Designing a nanobody against a Streptomyces STAS domain protein

The target is a STAS domain-containing protein from Streptomyces. Its binding site is a mostly helical surface that mixes hydrophobic, polar and charged side chains.

Target sequence: MLLVTHRSDRAVVIALRGEVDLESVEPLRLALDREARQGGVPVVLDLSAVGFADTAMINVLLRARPGLGDRLRLAAPSALVMRLLRVLSLDEVFTIRAGRAACLDV

Starting nanobody sequence: EVQLVESGGGLVQPGGSLTLSCAASGFTVSSYSIAWYRQAPGKKRELVAGILPLGMTYYMDSVKGRFTISRDNAKNSVYLQMNSLRAEDTAVYYCATRYVDEDDDDPDDVKTLWGQGTLVTVSS

Predicted complex (target, then binder):
Amino acid sequence: MLLVTHRSDRAVVIALRGEVDLESVEPLRLALDREARQGGVPVVLDLSAVGFADTAMINVLLRARPGLGDRLRLAAPSALVMRLLRVLSLDEVFTIRAGRAACLDV
Amino acid sequence: EVQLVESGGGLVQPGGSLTLSCAASGFTVSSYSIAWYRQAPGKKRELVAGILPLGMTYYMDSVKGRFTISRDNAKNSVYLQMNSLRAEDTAVYYCATRYVDEDDDDPDDVKTLWGQGTLVTVSS
Repeated sequence: MLLVTHRSDRAVVIALRGEVDLESVEPLRLALDREARQGGVPVVLDLSAVGFADTAMINVLLRARPGLGDRLRLAAPSALVMRLLRVLSLDEVFTIRAGRAACLDV
Repeated sequence: EVQLVESGGGLVQPGGSLTLSCAASGFTVSSYSIAWYRQAPGKKRELVAGILPLGMTYYMDSVKGRFTISRDNAKNSVYLQMNSLRAEDTAVYYCATRYVDEDDDDPDDVKTLWGQGTLVTVSS
């Protein structure tokens, strides 16, 4: 799993690529923990290049919610990732949008 | 038969506490995400809290710090401990789980199993 962070005065964009599972999730956890300690702008998690995710990613996202609140936004999850969220009743918990730009218009 | 049955609702004064129970039958509660919802008179049903198969919990902002969800796998049940209750917590509380019907050809058709609900009234 590859993780890249892009910072601007309007948002932090965290872009992921590959598969997010228990073996690969730690960089994501650290990145979200870091942003939770920094206030202010939205944190957009770009999932467009994530081909597979399981409950390891979900647990990291849920643990990040207390610190990030409304700042955390999920961009462009695949149909497979969306199904995972829906089965877990988390499609109502996170702000999910079709792309990075839509995450900033919430 | 597959079902969820809520219990524990009642009348309580503001600042009081109640514990709601959600008993599952026909499936193993720890294999599914179980969530509590509530519906106040004249409002849409809203998510309150949930617990995932591996035990991670989450809470919506309106109840965070006051409500605690837990699961007892031996009793195949989920509980919602509600503390510091307020008048705005008055609602029918439902537990629910989501699943994909094995006989359904559409894997994107995620269905919800609802319990019957239990009424919580917070009033002086």

All structures and binding effects here are computed predictions, and none comes from experiment. Residues are numbered sequentially along each chain, not by an antibody scheme. Each variant substitutes residues in the reference, meaning the best binder so far, and is compared with it.

1. Does Leu54 to Gly favour binding or disfavour it? The prediction favours it. In the binder's CDR2 loop, Leu54 only grazes target Thr55 and Asn59, and glycine makes no steady contact. No new contact explains the gain, but dropping the side chain may let the loop settle more comfortably. Gly54 joins the reference.

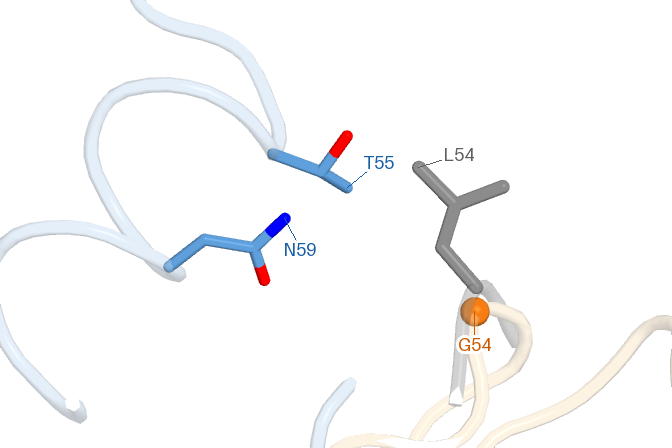
Leu54 to Gly beside target Thr55 and Asn59, with the old side chain gray, the new residue orange and target residues blue. Each close-up shows one of several predicted models, with close polar atoms joined by dashes; the text goes by what most predictions agree on, which may be fewer bonds.

2. What is the net effect on binding of Arg98 to His? A predicted net loss. In CDR3, Arg98 hydrogen-bonds to the target's Arg86 backbone, rests against Val87 and forms a salt bridge with Asp91. Histidine keeps the Val87 contact and bonds to target Ser89, but probably lacks the reach and charge for the rest. Arg98 stays.

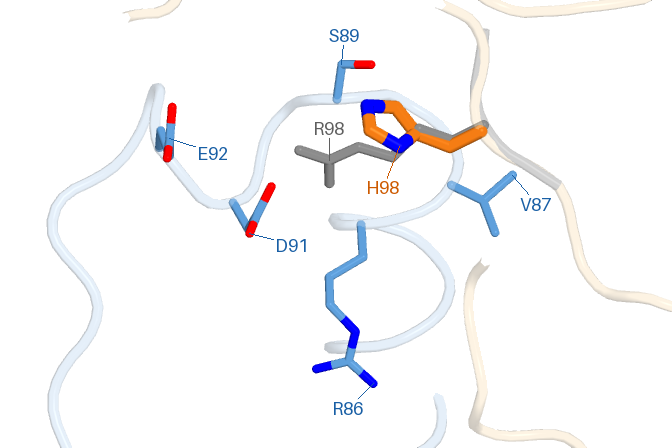
Arg98 to His, with target Arg86, Val87, Ser89, Asp91 and Glu92.

3. Can you tell whether Ser33 to Tyr improves or worsens binding? It is predicted to worsen it. In CDR1, Ser33 touches target Leu88 and hydrogen-bonds to its backbone. Tyrosine does the same and adds a bond to target Ser89, as does binder Tyr37, while binder Tyr58 switches its bond from the target's Ser89 backbone to that of Leu88. These richer contacts do not explain the loss. Ser33 stays.

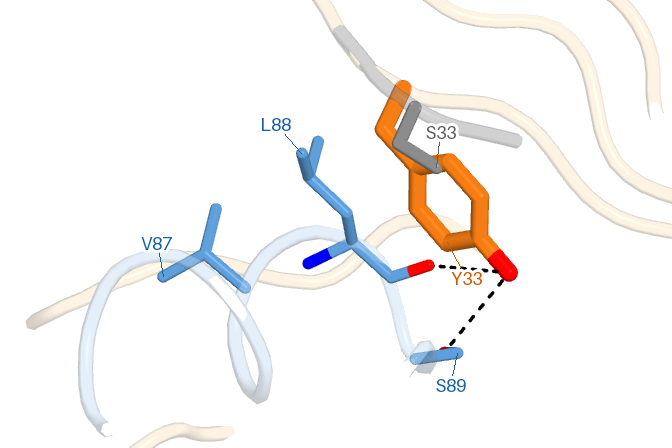
Ser33 to Tyr, with target Val87, Leu88 and Ser89.

4. Does binding get worse or better with Tyr59 to Phe, Arg98 to Ser, Pro107 to Leu and Val110 to Ile together? Worse, by prediction. Binder Ser98 still touches target Val87 but loses the links to Arg86 and Asp91. Binder Leu107 lies against target Arg83 without proline's backbone bond, Ile110 also reaches that arginine, and the Phe59 backbone bonds to target Arg65. Losing Arg98 is a plausible cause, though not isolated here. The reference stands.

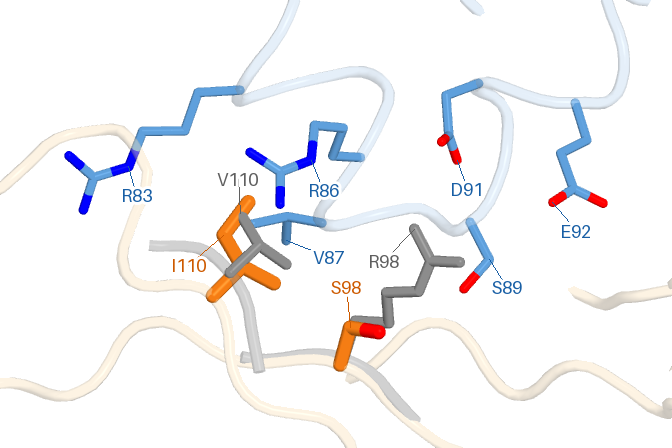
Arg98 to Ser and Val110 to Ile, with target Arg83, Arg86, Val87 and Asp91.

5. Consider Tyr58 to Phe. Does it raise, lower or preserve binding? It raises predicted binding. In CDR2, Tyr58 lies against target Leu62, Leu90 and Val93 and hydrogen-bonds to the Ser89 backbone. Phenylalanine gives up that bond and sits against target Ser89, Leu90 and Val93. This largely hydrophobic patch may suit a ring with no hydroxyl to pull out of water. Phe58 is carried forward.

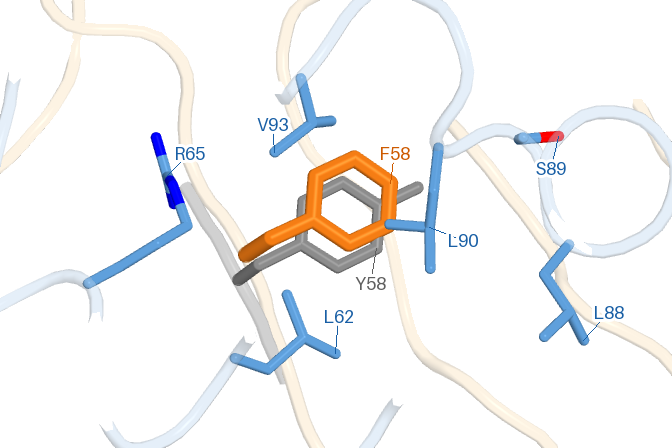
Tyr58 to Phe, with target Leu62, Ser89, Leu90 and Val93.

6. What is the likely effect of Val110 to Trp? A large loss in predicted binding. In CDR3, Val110 nestles against target Arg86 and Val87. With tryptophan the binder cannot be placed reliably, so its new contacts are unknown. The large ring may simply not fit here. Val110 stays.

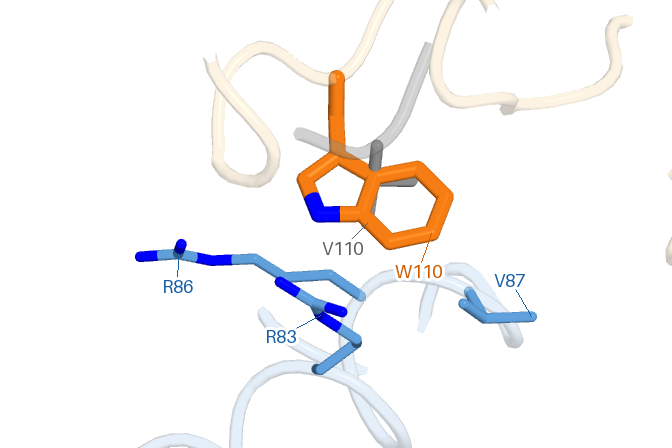
Val110 to Trp, with target Arg83, Arg86 and Val87.

7. Do Ser33 to Asn, Tyr59 to Asn, Arg98 to Tyr and Pro107 to Leu together favour binding or disfavour it? The prediction strongly disfavours it. In the reference, Ser33 bonds to target Leu88, Arg98 to target Arg86 and Asp91, and the Pro107 backbone to target Arg83, while Tyr59 skims target Arg65. No trustworthy arrangement emerges for the variant, and no single substitution can be blamed. None is kept.

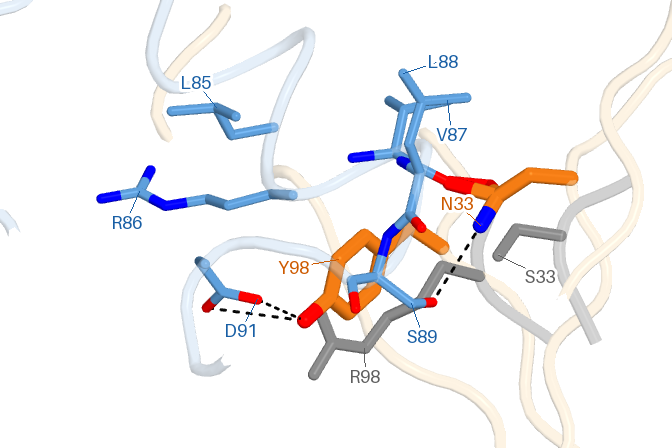
Arg98 to Tyr and Ser33 to Asn, with target Arg86, Leu88 and Asp91.

8. What is the net effect of changing the reference's Leu52 to Asn? A large net loss in computed binding. In CDR2, Leu52 sits among target Leu62, Leu88 and Leu90. Asparagine only brushes these and target Asn59, and a new backbone bond from binder Tyr59 to target Arg65 does not compensate. A polar amide seems a poor partner for this leucine cluster. Leu52 stays.

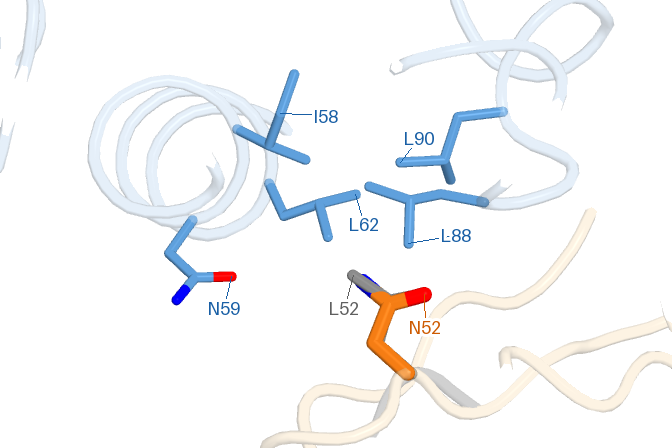
Leu52 to Asn, with target Asn59, Leu62, Leu88 and Leu90.

9. Can you tell whether combining Ser33 to Asn, Leu52 to Val, Gly54 to Leu and Phe58 to Tyr improves or worsens binding? It greatly worsens predicted binding. Binder Val52 retains only a faint touch on target Leu62, Leu54 hardly meets the target, and Tyr58 bonds to the target's Leu88 backbone. Binder Asn33 and Tyr37 gain bonds to target Ser89. Undoing earlier gains and loosening the hydrophobic contact may both contribute. The reference is unchanged.

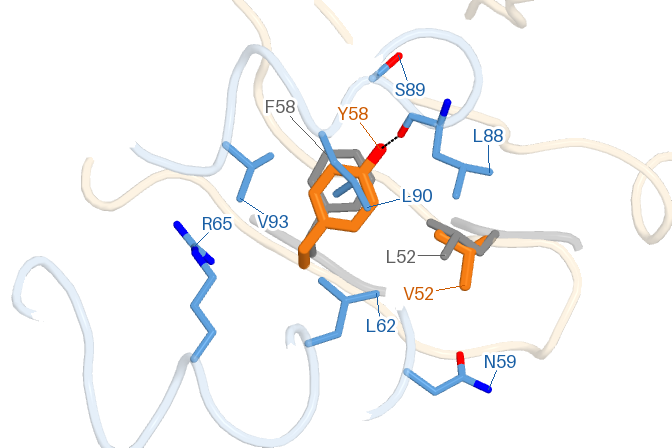
Phe58 to Tyr and Leu52 to Val, with target Leu62, Leu88, Leu90 and Val93.

10. Does binding get worse or better with Ser33 to Asn alone? It is expected to get worse. Asparagine still touches target Leu88 but trades serine's bond to that backbone for one to Ser89. Binder Leu52 loses contact with target Leu90, although binder Arg98 gains a salt bridge with target Glu92. The new polar contacts may not repay the disturbed packing. Ser33 stays.

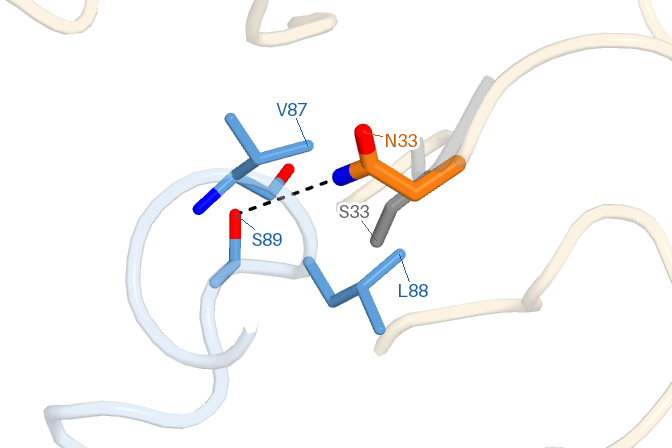
Ser33 to Asn, with target Val87, Leu88 and Ser89.

11. Consider Phe58 to Asn. Does it raise, lower or preserve binding? It lowers modelled binding. The ring rests against target Ser89, Leu90 and Val93, whereas asparagine makes only glancing contact with target Leu62, Arg65, Leu90 and Val93. Alongside the tyrosine comparison, this suggests that the patch prefers a broad, nonpolar side chain. Phe58 stays.

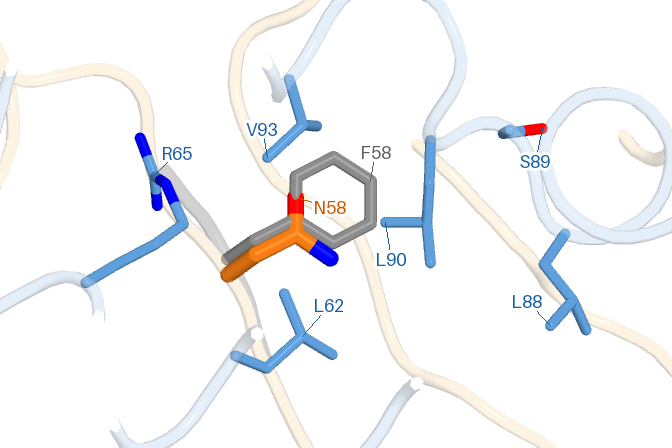
Phe58 to Asn, with target Leu62, Arg65, Leu90 and Val93.

12. What is the likely effect of Arg98 to Gln? A large predicted loss in binding. Arginine ties the binder to target Arg86, Val87 and Asp91, and the glutamine variant finds no dependable position on the target. Glutamine can hydrogen-bond but is shorter and neutral, again suggesting that reach and positive charge matter here. Arg98 stays.

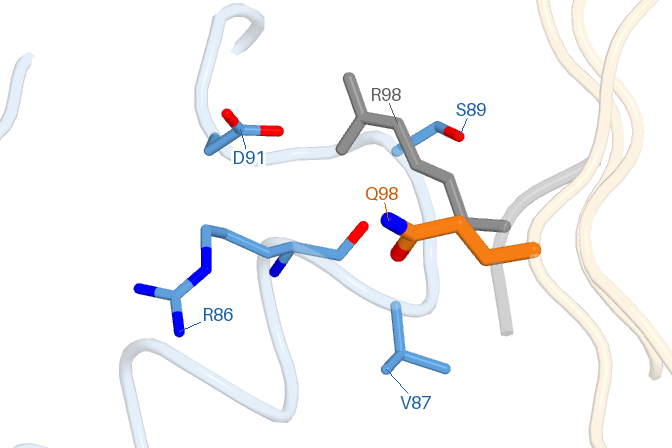
Arg98 to Gln laid onto the reference's pose, with target Arg86, Val87, Ser89 and Asp91.

13. Do Met56 to Phe, Arg98 to Leu, Asp108 to Tyr and Val110 to Asp together favour binding or disfavour it? They are predicted to disfavour it heavily. In the reference, Met56 lies against target Asn59, Leu62 and Arg63, and the other substituted residues all contact target Arg86. The variant's placement is too uncertain to read. Removing Arg98 and putting a charge at a hydrophobic contact could both hurt, but their effects cannot be separated. The reference stands.

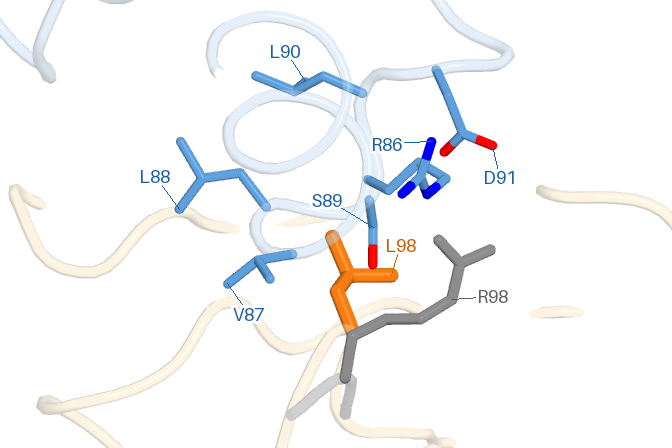
Arg98 to Leu laid onto the reference's pose, with target Arg86, Val87 and Asp91.

14. What is the net effect of Ser33 to Leu, Leu52 to Val, Tyr59 to Ile and Val100 to Ile together? A net gain in predicted binding. Binder Leu33 gives up serine's hydrogen bond and lies against target Leu88 and Ser89. Val52 keeps target Leu62 and Leu88 but loses Leu90. The Ile59 backbone bonds to target Arg65, and Ile100 touches target Arg83 as valine does. Binder framework residue Tyr37 gains bonds to target Ser89 and Glu92. Hydrophobic repacking around target Leu88 may help, but no substitution earns the credit alone. All four enter the reference.

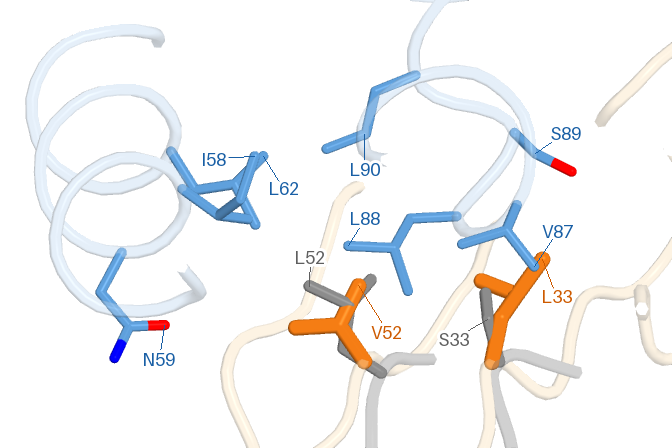
Leu52 to Val and Ser33 to Leu, with target Leu62, Leu88, Ser89 and Leu90.

15. Can you tell whether Met56 to Ala improves or worsens binding? It improves computed binding. Alanine keeps methionine's contacts with target Asn59, Leu62 and Arg63 and adds a backbone hydrogen bond to Asn59. Binder Pro53 leaves target Leu88 for Thr55 and also bonds through its backbone to Asn59, while binder Leu47 meets target Glu92. The smaller side chain probably lets the CDR2 backbone approach the helix. Ala56 is carried forward.

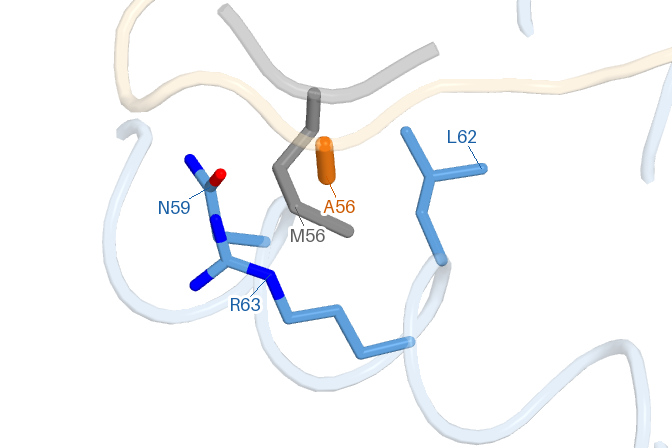
Met56 to Ala, with target Asn59, Leu62 and Arg63.

16. Does binding get worse or better with Thr57 to Val? Most likely neither, by prediction. Either side chain at this CDR2 position scarcely reaches target Leu62, so exchanging a hydroxyl for a methyl group presumably changes little at the interface. The reference keeps Thr57.

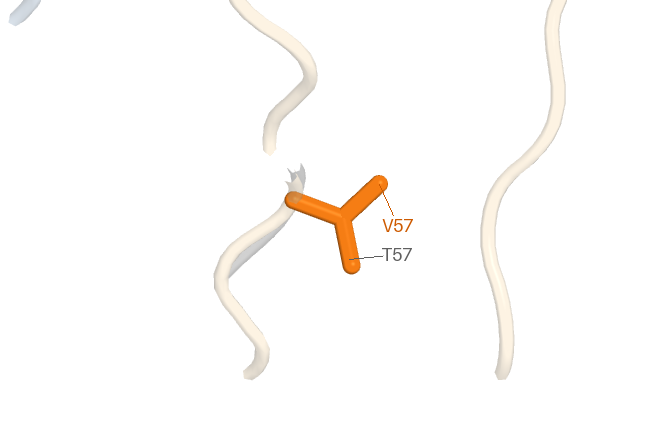
Thr57 to Val, with no target residue close enough to be drawn.

17. Consider Asp108 to Gln. Does it raise, lower or preserve binding? It roughly preserves predicted binding. In the current reference, Asp108 of CDR3 forms a salt bridge with target Arg83, whereas glutamine only brushes target Ala79 and Arg86. The bridge seems to add little, perhaps because water competes for these charges. Asp108 stays.

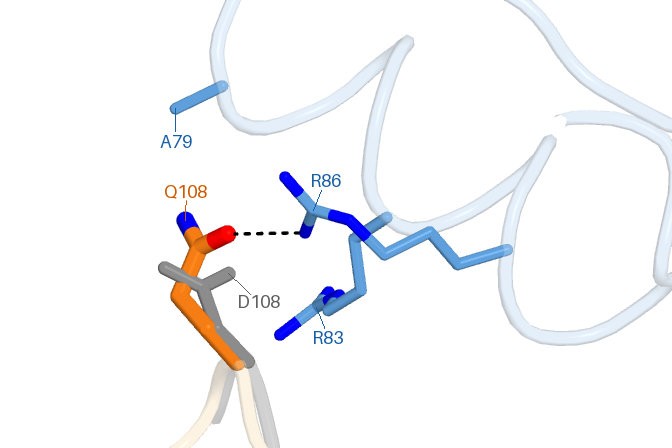
Asp108 to Gln, with target Ala79, Arg83 and Arg86.

18. What is the likely effect of Gly54 to Asn? A large loss in modelled binding. In this reference, the Gly54 backbone bonds to target Arg63. Asparagine bonds instead to the target's Thr55 backbone, while binder Pro53 and Ala56 lose their backbone bonds to target Asn59. A side chain here probably disturbs the close fit of the loop, consistent with the earlier preference for glycine over leucine. Gly54 stays.

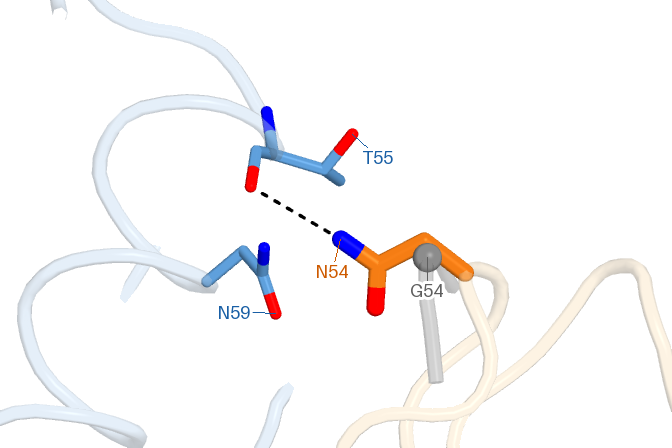
Gly54 to Asn, with target Thr55 and Asn59.

The best design overall is variant 15, which has a confidently modelled interface and is predicted to bind far better than the start. It carries Ser33 to Leu, Leu52 to Val, Leu54 to Gly, Met56 to Ala, Tyr58 to Phe, Tyr59 to Ile and Val100 to Ile.

Final nanobody sequence: EVQLVESGGGLVQPGGSLTLSCAASGFTVSSYLIAWYRQAPGKKRELVAGIVPGGATFIMDSVKGRFTISRDNAKNSVYLQMNSLRAEDTAVYYCATRYIDEDDDDPDDVKTLWGQGTLVTVSS

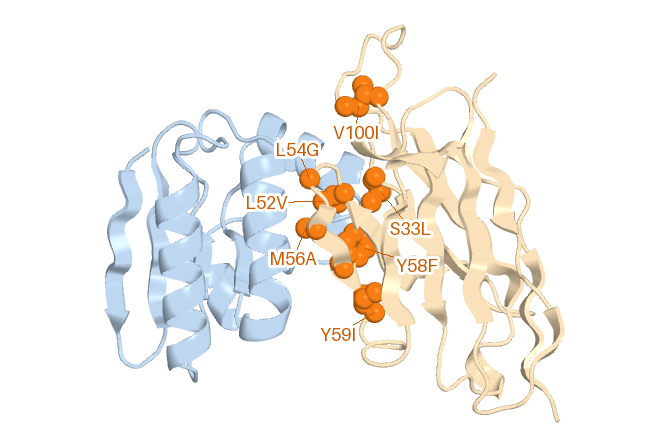
The whole final complex, with the target pale blue, the binder pale orange and side chains that differ from the start as orange spheres.

The predictions favour a binder that covers target Leu62, Leu88, Leu90 and Val93 with nonpolar side chains: phenylalanine at binder position 58 and an aliphatic residue at 52. Leu33 and Val52 serve this patch, though their benefit is seen only as part of a combination. In CDR2, the small residues Gly54 and Ala56 are preferred, apparently letting the backbone bond to target Asn59 and Arg63.

In CDR3, the predictions favour Arg98, which reaches the target's Asp91 and Arg86 backbone, and a compact Val110 against target Arg86 and Val87. Binder Tyr37 and Leu47 add framework contacts around target Glu92 but are never varied. Binder positions 57 and 108 tolerate the substitutions tried.

The predictions argue against replacing Arg98, and against asparagine at binder position 52 or 58, leucine or asparagine at 54, tyrosine or asparagine at 33, and tryptophan at 110. On this surface, an extra hydrogen bond does not by itself signal better predicted binding.